Mutating a nanobody against a DUF2922 domain-containing protein

The target was a DUF2922 domain-containing protein from Bacillales: MNKTLELVFITEEGKNASLTVDNPLEPVDPAAVQAAMQVVIDENLFISPSGALTGIKSARVVSRGVEAVELGV

The starting nanobody, numbered sequentially rather than by an antibody scheme, was: QVQLVESGGGLVQPGGSLRLSCAASGRDSNIDDFLETAWFRQAPGQGLEAVATIFRLFGLKYYADSVKGRFTISRDNSKNTLYLQMNSLRAEDTAVYYCAARNSRSNRYDYWGQGTLVTVSS

The two are predicted to dock like this:
């Protein structure tokens, strides 16, 4: 199962911008994620087409699972 | 003196795949040490667009909305090389693709490759 941590920020123009981390360490600590997102904003590391990152919007772990359907053919 | 050399461009049909490579060499060229390494592209008559970026900070990655789910940025430290895996290519992906790296805290990339042309046409 491949997991991705998606971090969604607010830009200067009020639009969303997202950054991701592949295969995040588990369990995901919400406080650590929030602190990391604030570091990204404070360091001004990424400037989106709609401006610099100015705020934190959300974070989520996205996973894709596959469950085989057994066929009796 | 960091040098970036792209390769892997070419002509491909829609729906096809290509993998671009960007080999880094020279003094202080360890690809893990850059603050950011990225692929940019420029289509004819268009401005420069950031396609995908790897940040040293936390291993964060960025993808432009137009390529999410189709392109994957990665690197291989043993080969000192940045990659862009491009799947499900479309005509609008036609562009010159540039590798770039940033080692300063300015909002500008310090090192640029010469570019490699990707043409997606039936």
């Amino acid at each position: 199962m491949n997991k991705t941590l998606e971090l969604v920020f607010i830009t200067e123009e009020g639009k969303n911008a997202s950054l991701t981390v592949d295969n995040p360490l588990e369990p995901v600590d919400p406080a650590a994620v929030q602190a990391a997102m604030q570091v990204v904003i404070d360091e001004n590391l990424f400037i989106s087409p709609s401006g610099a990152l100015t705020g934190i919007k959300s974070a989520r772990v996205v996973s894709r699972g596959v469950e085989a359907v057994e066929l009796g053919v | 003196q960091v040098q970036l050399v792209e390769s892997g461009g070419g002509l491909v049909q829609p729906g096809g795949s290509l993998r671009l490579s960007c080999a880094a060499s020279g003094r202080d060229s360890n690809i893990d040490d850059f603050l950011e390494t990225a692929w940019f592209r420029q289509a004819p008559g268009q401005g420069l667009e950031a396609v995908a970026t790897i940040f040293r900070l936390f291993g964060l990655k960025y993808y432009a909305d137009s390529v999410k789910g189709r392109f994957t940025i990665s690197r291989d430290n043993s080969k000192n090389t940045l990659y862009l895996q491009m799947n499900s290519l479309r005509a609008e992906d036609t562009a010159v693709y540039y590798c770039a790296a940033r080692n300063s805290r300015s909002n500008r990339y310090d090192y640029w490759g010469q570019g490699t042309l990707v043409t997606v046409s039936s």

Every verdict on binding came from a prediction of the interface, so structures and outcomes alike were computed rather than measured.

The first mutant, F58L in CDR2, ranked lower than its parent, the starting nanobody. Phe58 had rested against Ala36 in a target helix, and with leucine the complex could not be modelled confidently. The broad ring may have covered this small nonpolar residue better than a branched chain could.

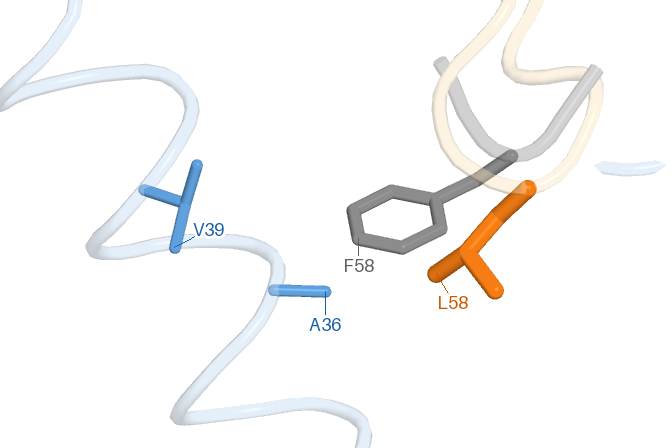
F58L near target Ala36 and Val39, with the old side chain in gray, the new one in orange and target residues in blue. In every panel, a dashed line is a polar contact in that particular model; only those that persist from model to model count as bonds in the text.

K61L, also in CDR2, ranked far lower. Lys61 had made a backbone-to-backbone hydrogen bond with Thr20 on a target strand and a salt bridge with target Asp22. The mutant had no reliable pose, but a purely nonpolar side chain probably suited these polar neighbours poorly.

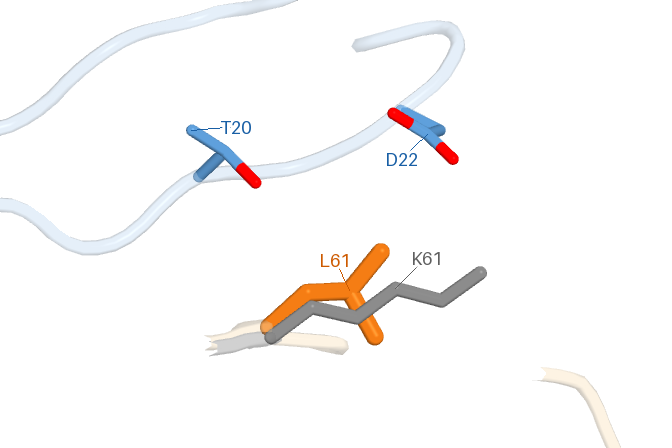
K61L beside target Thr20 and Asp22.

In CDR3, Y109F ranked higher and became the parent. Neither ring held a steady contact with the target. Elsewhere, binder Arg102 gained a hydrogen bond to the backbone of target Leu45, while binder Leu57 lost touch with target Val40. Removing the hydroxyl may have helped indirectly, by letting CDR3 settle differently.

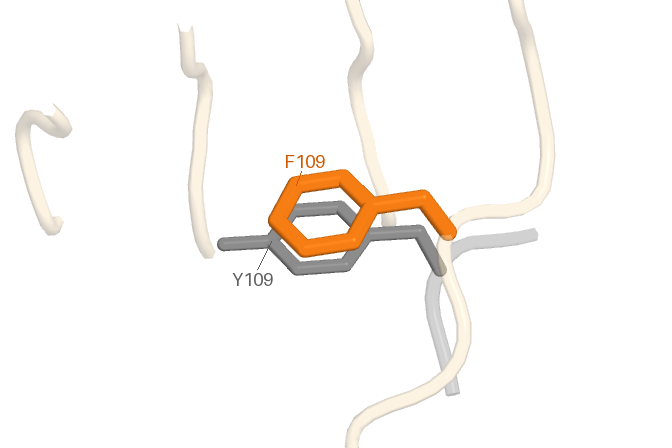
Y109F, with no target residue near enough to draw.

The CDR2 mutation F55L ranked higher and was carried forward. Leucine kept phenylalanine's contacts with target Leu45 and Phe46. Binder Glu36 and Thr53 now also met Phe46, and Glu36 gained a hydrogen bond to the backbone of target Ile47. In exchange, binder Lys61 lost its salt bridge, and binder Tyr62 and Asn107 parted from target Leu19 and Ile47, respectively. The smaller side chain plausibly let its neighbours close around the target loop bearing Phe46.

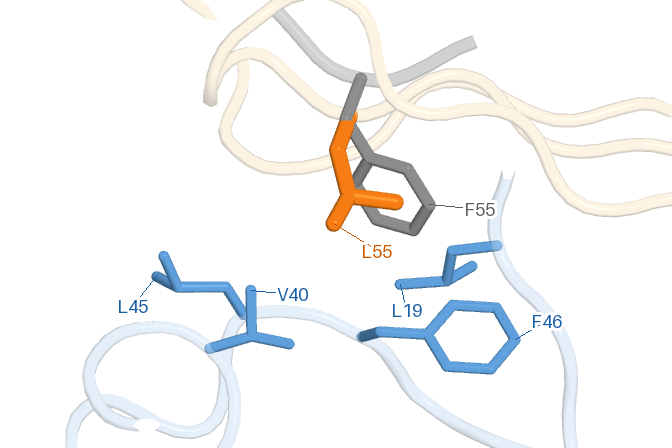
F55L among target Leu19, Val40, Leu45 and Phe46.

K61N ranked lower than this new parent. Asparagine preserved the backbone bond to target Thr20. Binder Leu55 gained contact with target Leu19, and binder Phe58 with target Val39 and Val40, but Arg105 and Phe109 in CDR3 came away from target Glu43 and Ile47. The parent already lacked the salt bridge, so its loss could not explain the drop; a shift away from the target loop might.

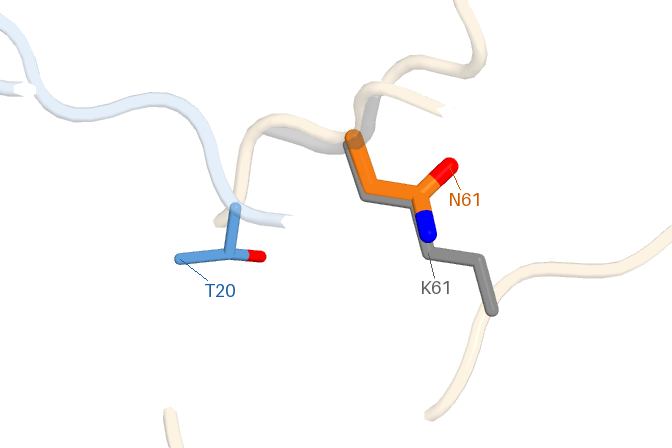
K61N next to target Thr20.

With E36F in CDR1, the nanobody ranked far lower. Binder Glu36 had lain against target Phe46 and hydrogen-bonded to the backbone of target Ile47. Phenylalanine adds bulk and its side chain cannot make that bond, which may be why no convincing pose emerged.

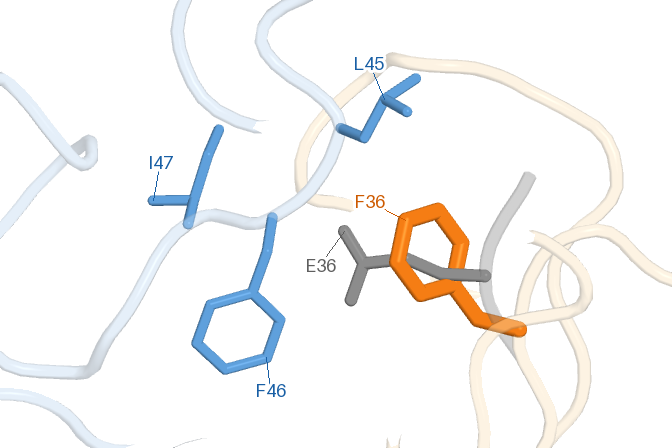
E36F with target Leu45, Phe46 and Ile47.

R102W in CDR3 also ranked far lower. Arg102 had hydrogen-bonded to the backbone of target Asn44 and Leu45 and leaned on Ile47, whereas tryptophan made no lasting contact. Binder Glu36 lost its hold on target Phe46 and Ile47, and binder Arg105 left target Glu43, although the Lys61 salt bridge returned. Arginine's long reach and hydrogen-bond donors apparently helped secure the whole loop.

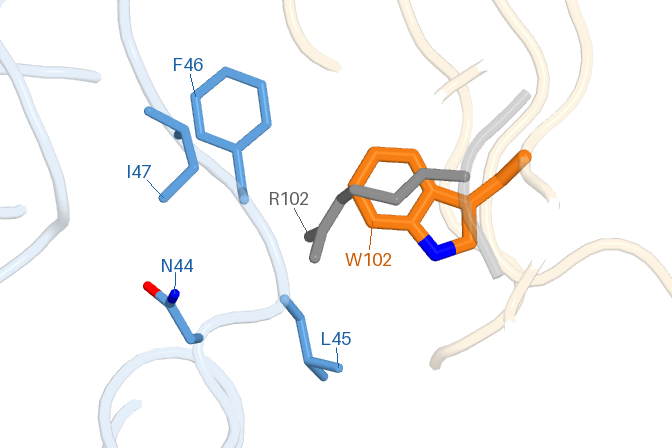
R102W with target Asn44, Leu45, Phe46 and Ile47.

R108Y left the ranking about unchanged and was not kept. Arginine and tyrosine at this CDR3 position both only grazed target Ile47, suggesting that the charge contributed little there.

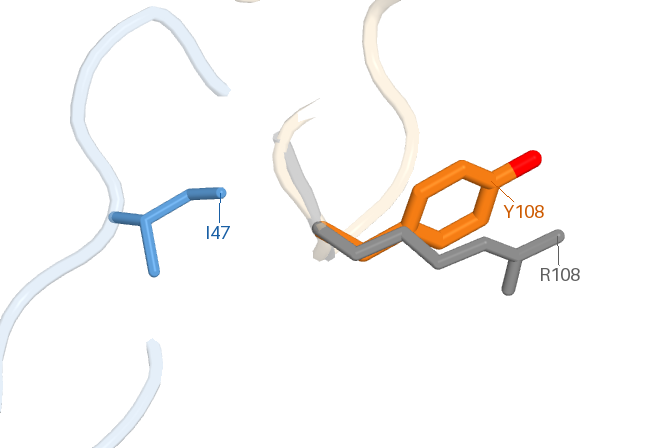
R108Y near target Ile47.

The E36V mutant ranked far lower. Valine merely brushed target Leu45, giving up glutamate's contacts with Phe46 and Ile47. Binder Arg102 lost its bond to target Asn44 and its contact with Ile47, and binder Asn107 also lost a hydrogen bond to Asn44. New contacts from binder Leu57 to target Val39 and from Asn107 to Ile47 did not compensate, nor did the restored Lys61 salt bridge. With both a small and a large nonpolar replacement faring badly, the likely missing ingredient was glutamate's hydrogen-bonding carboxylate.

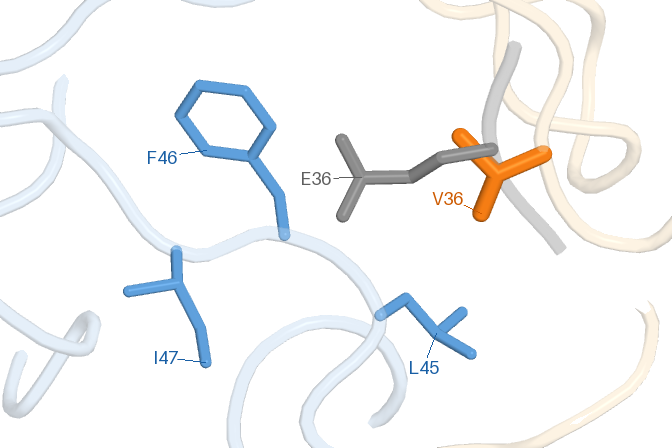
E36V beside target Leu45, Phe46 and Ile47.

S106F in CDR3 ranked about level with the parent, which stayed in place. Like serine, phenylalanine only skimmed target Asn44 and Ile47, so the added nonpolar surface seemed to find nowhere to bury itself.

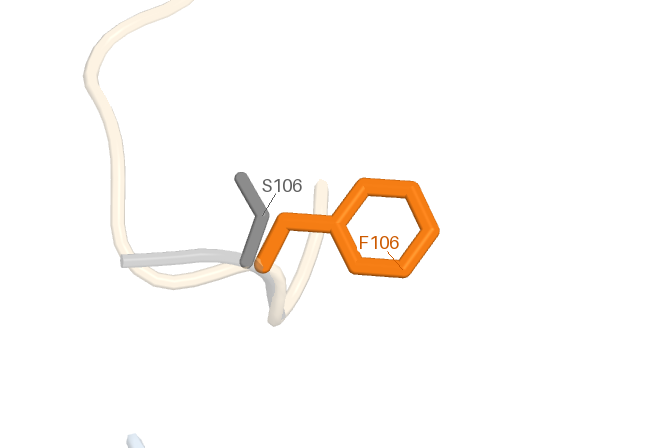
S106F, with no target residue within drawing distance.

R108F made no real difference to the ranking and was set aside. The contact with target Ile47 remained marginal. Together with R108Y, this suggested that a ring here offered little, with or without a hydroxyl.

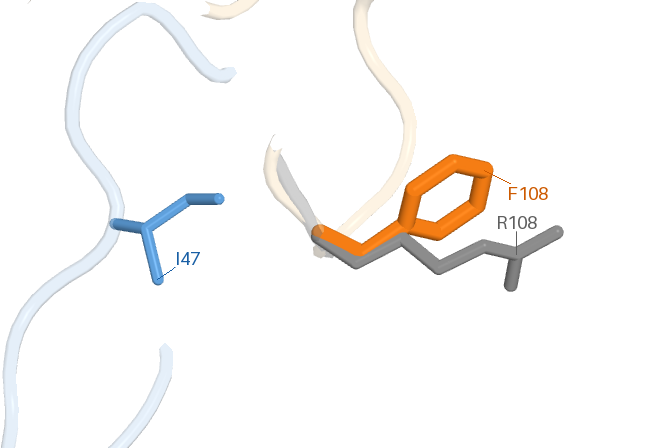
R108F near target Ile47.

L57F in CDR2 ranked higher and joined Y109F+F55L in the parent. Leu57 had been resting only on target Leu45. Phenylalanine kept that contact and extended to Ala36, Val39 and Val40 on the target helix, while binder Phe58 gave up Ala36 and binder Arg105 left target Glu43. The ring appeared well shaped to span the nonpolar patch between helix and loop.

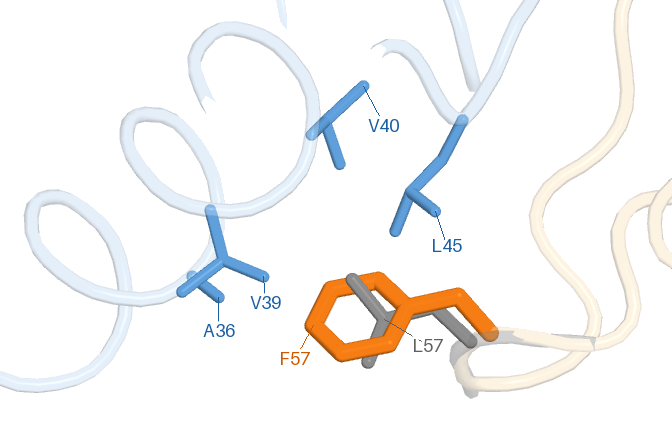
L57F among target Ala36, Val39, Val40 and Leu45.

At the same position, F57I ranked lower. Isoleucine still touched target Val39, Val40 and Leu45 but ceded target Ala36 to binder Phe58, and binder Glu36 picked up a contact with Leu45. Leucine and isoleucine had now both fallen below phenylalanine, implying that shape mattered as well as hydrophobicity.

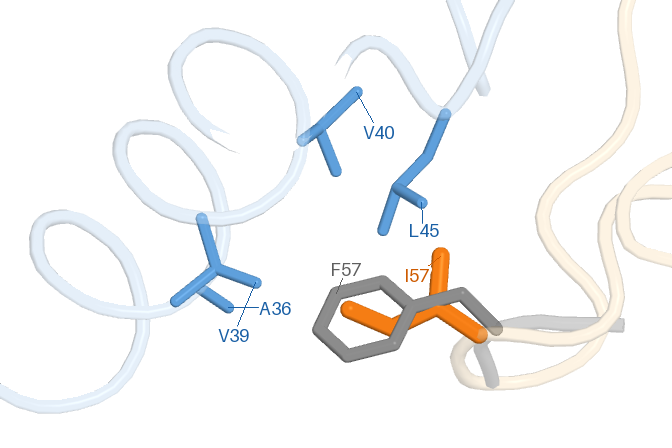
F57I with target Ala36, Val39, Val40 and Leu45.

The nanobody ranked far lower with L55Y. Leu55 had nestled against target Leu45 and Phe46, and the tyrosine mutant could not be placed with confidence. Phenylalanine had also ranked below leucine, so a ring probably crowded this site, and tyrosine may have added the cost of burying a hydroxyl.

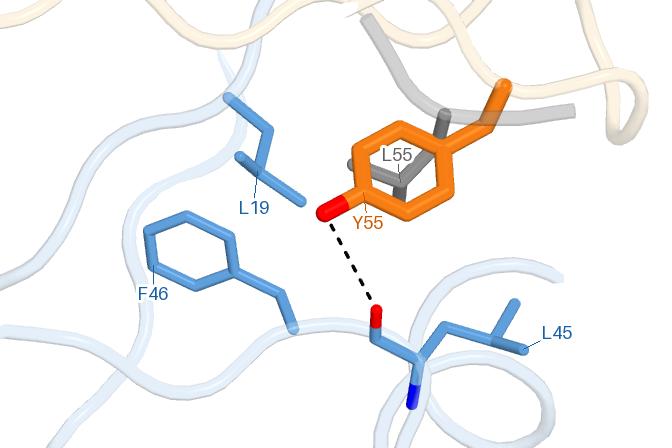
L55Y beside target Leu19, Leu45 and Phe46.

L35I in CDR1 ranked about the same as the parent and was not adopted. Leucine had scarcely reached target Leu45, whereas isoleucine settled against it, as did neighbouring binder Glu36. The contacts did not explain why this closer fit brought no gain.

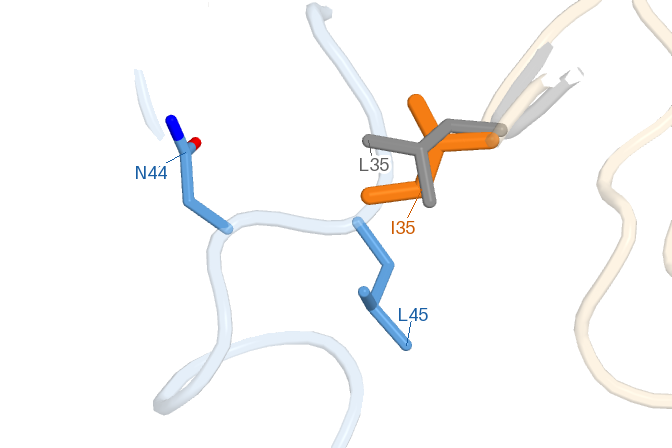
L35I near target Asn44 and Leu45.

Y62L in CDR2 ranked far lower. Tyr62 had lain against target Phe46 and Pro49, and leucine yielded no dependable model of the complex. Aromatic rings pair well with both phenylalanine and proline, and a shorter, branched chain probably could not supply the same surface.

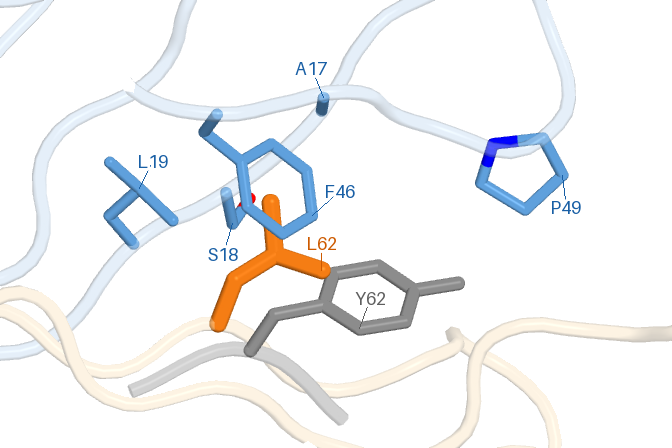
Y62L with target Ala17, Ser18, Leu19, Phe46 and Pro49.

The ranking held about steady with R105G in CDR3, and the parent was retained. Arg105 had formed a salt bridge with target Glu43 in the starting design, but had no persistent contact in this parent, and neither did glycine. There was apparently little left to lose.

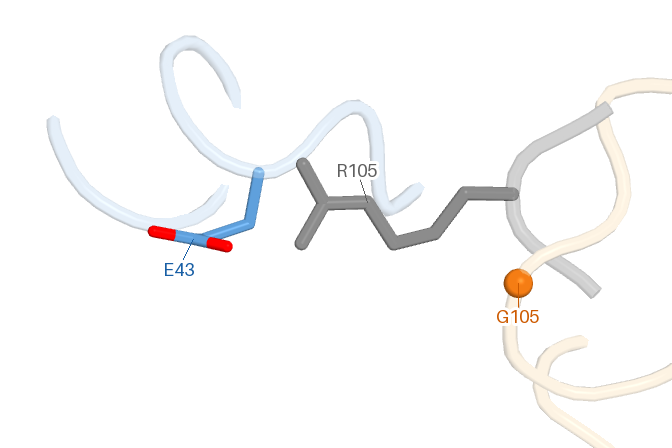
R105G with target Glu43.

F57H ranked roughly even with the parent, so Phe57 stayed. Histidine touched only target Leu45, but binder Phe58 took over target Ala36 and Val39, and binder Leu55 reached target Leu19. Binder Phe109 lost target Ile47. The neighbours may have compensated, and since isoleucine kept more of the helix contacts yet ranked lower, a flat ring may have mattered more than the extent of contact.

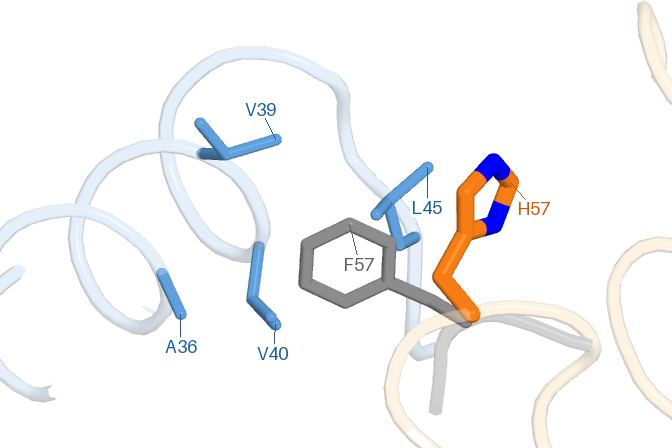
F57H among target Ala36, Val39, Val40 and Leu45.

R105N ranked on a par with the parent and was not carried forward. Neither arginine nor asparagine engaged the target consistently, which agreed with the tolerance for glycine at this position.

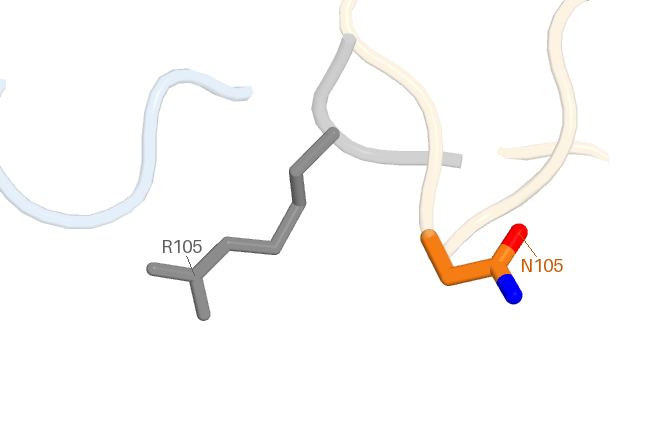
R105N, with the old binder laid onto the new pose and no target residue close enough to draw.

The best design was F55L+L57F+Y109F, which ranked far higher than the starting nanobody and had a confidently predicted interface. Its sequence was: QVQLVESGGGLVQPGGSLRLSCAASGRDSNIDDFLETAWFRQAPGQGLEAVATILRFFGLKYYADSVKGRFTISRDNSKNTLYLQMNSLRAEDTAVYYCAARNSRSNRFDYWGQGTLVTVSS

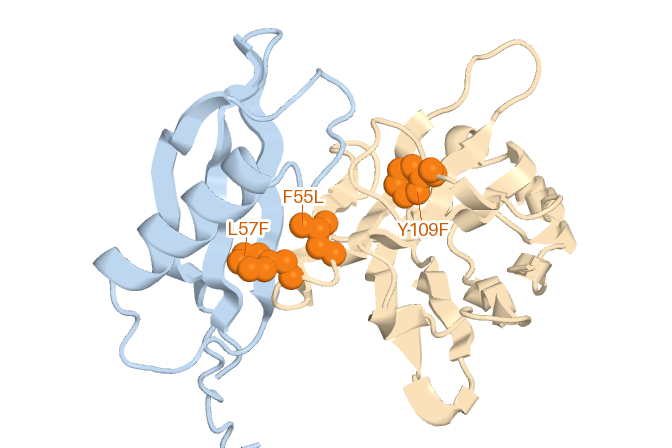
The whole final complex, with the target in pale blue, the binder in pale orange and the side chains that differ from the start as orange spheres.

The predictions favored a binder that gripped the target loop from Asn44 to Pro49 by both its backbone and its nonpolar side chains. Binder Glu36 and Arg102 supplied long, charged side chains that hydrogen-bonded to that backbone. Around target Phe46, the favored arrangement combined binder Thr53, leucine rather than a ring at 55, and tyrosine rather than leucine at 62. At binder position 109, phenylalanine was preferred to tyrosine and ended up against target Ile47.

Toward the target helix, the predictions favored rings at binder positions 57 and 58. Phe57 covered target Ala36, Val39 and Val40, and histidine ranked comparably, while Phe58 was tested only in the starting design. Along the target strands, binder Leu60, which was never mutated, covered Leu7, Leu19 and Val21. Binder Lys61 paired with the backbone of target Thr20 and outranked both leucine and asparagine, even though its salt bridge did not last.

The changes to avoid, by these predictions, were hydrophobic replacements for binder Glu36, Lys61 or Arg102, a ring at 55, and branched aliphatic chains at 57, 58 or 62. The mutations tried at binder positions 35, 105, 106 and 108 were tolerated but brought no clear gain in predicted binding.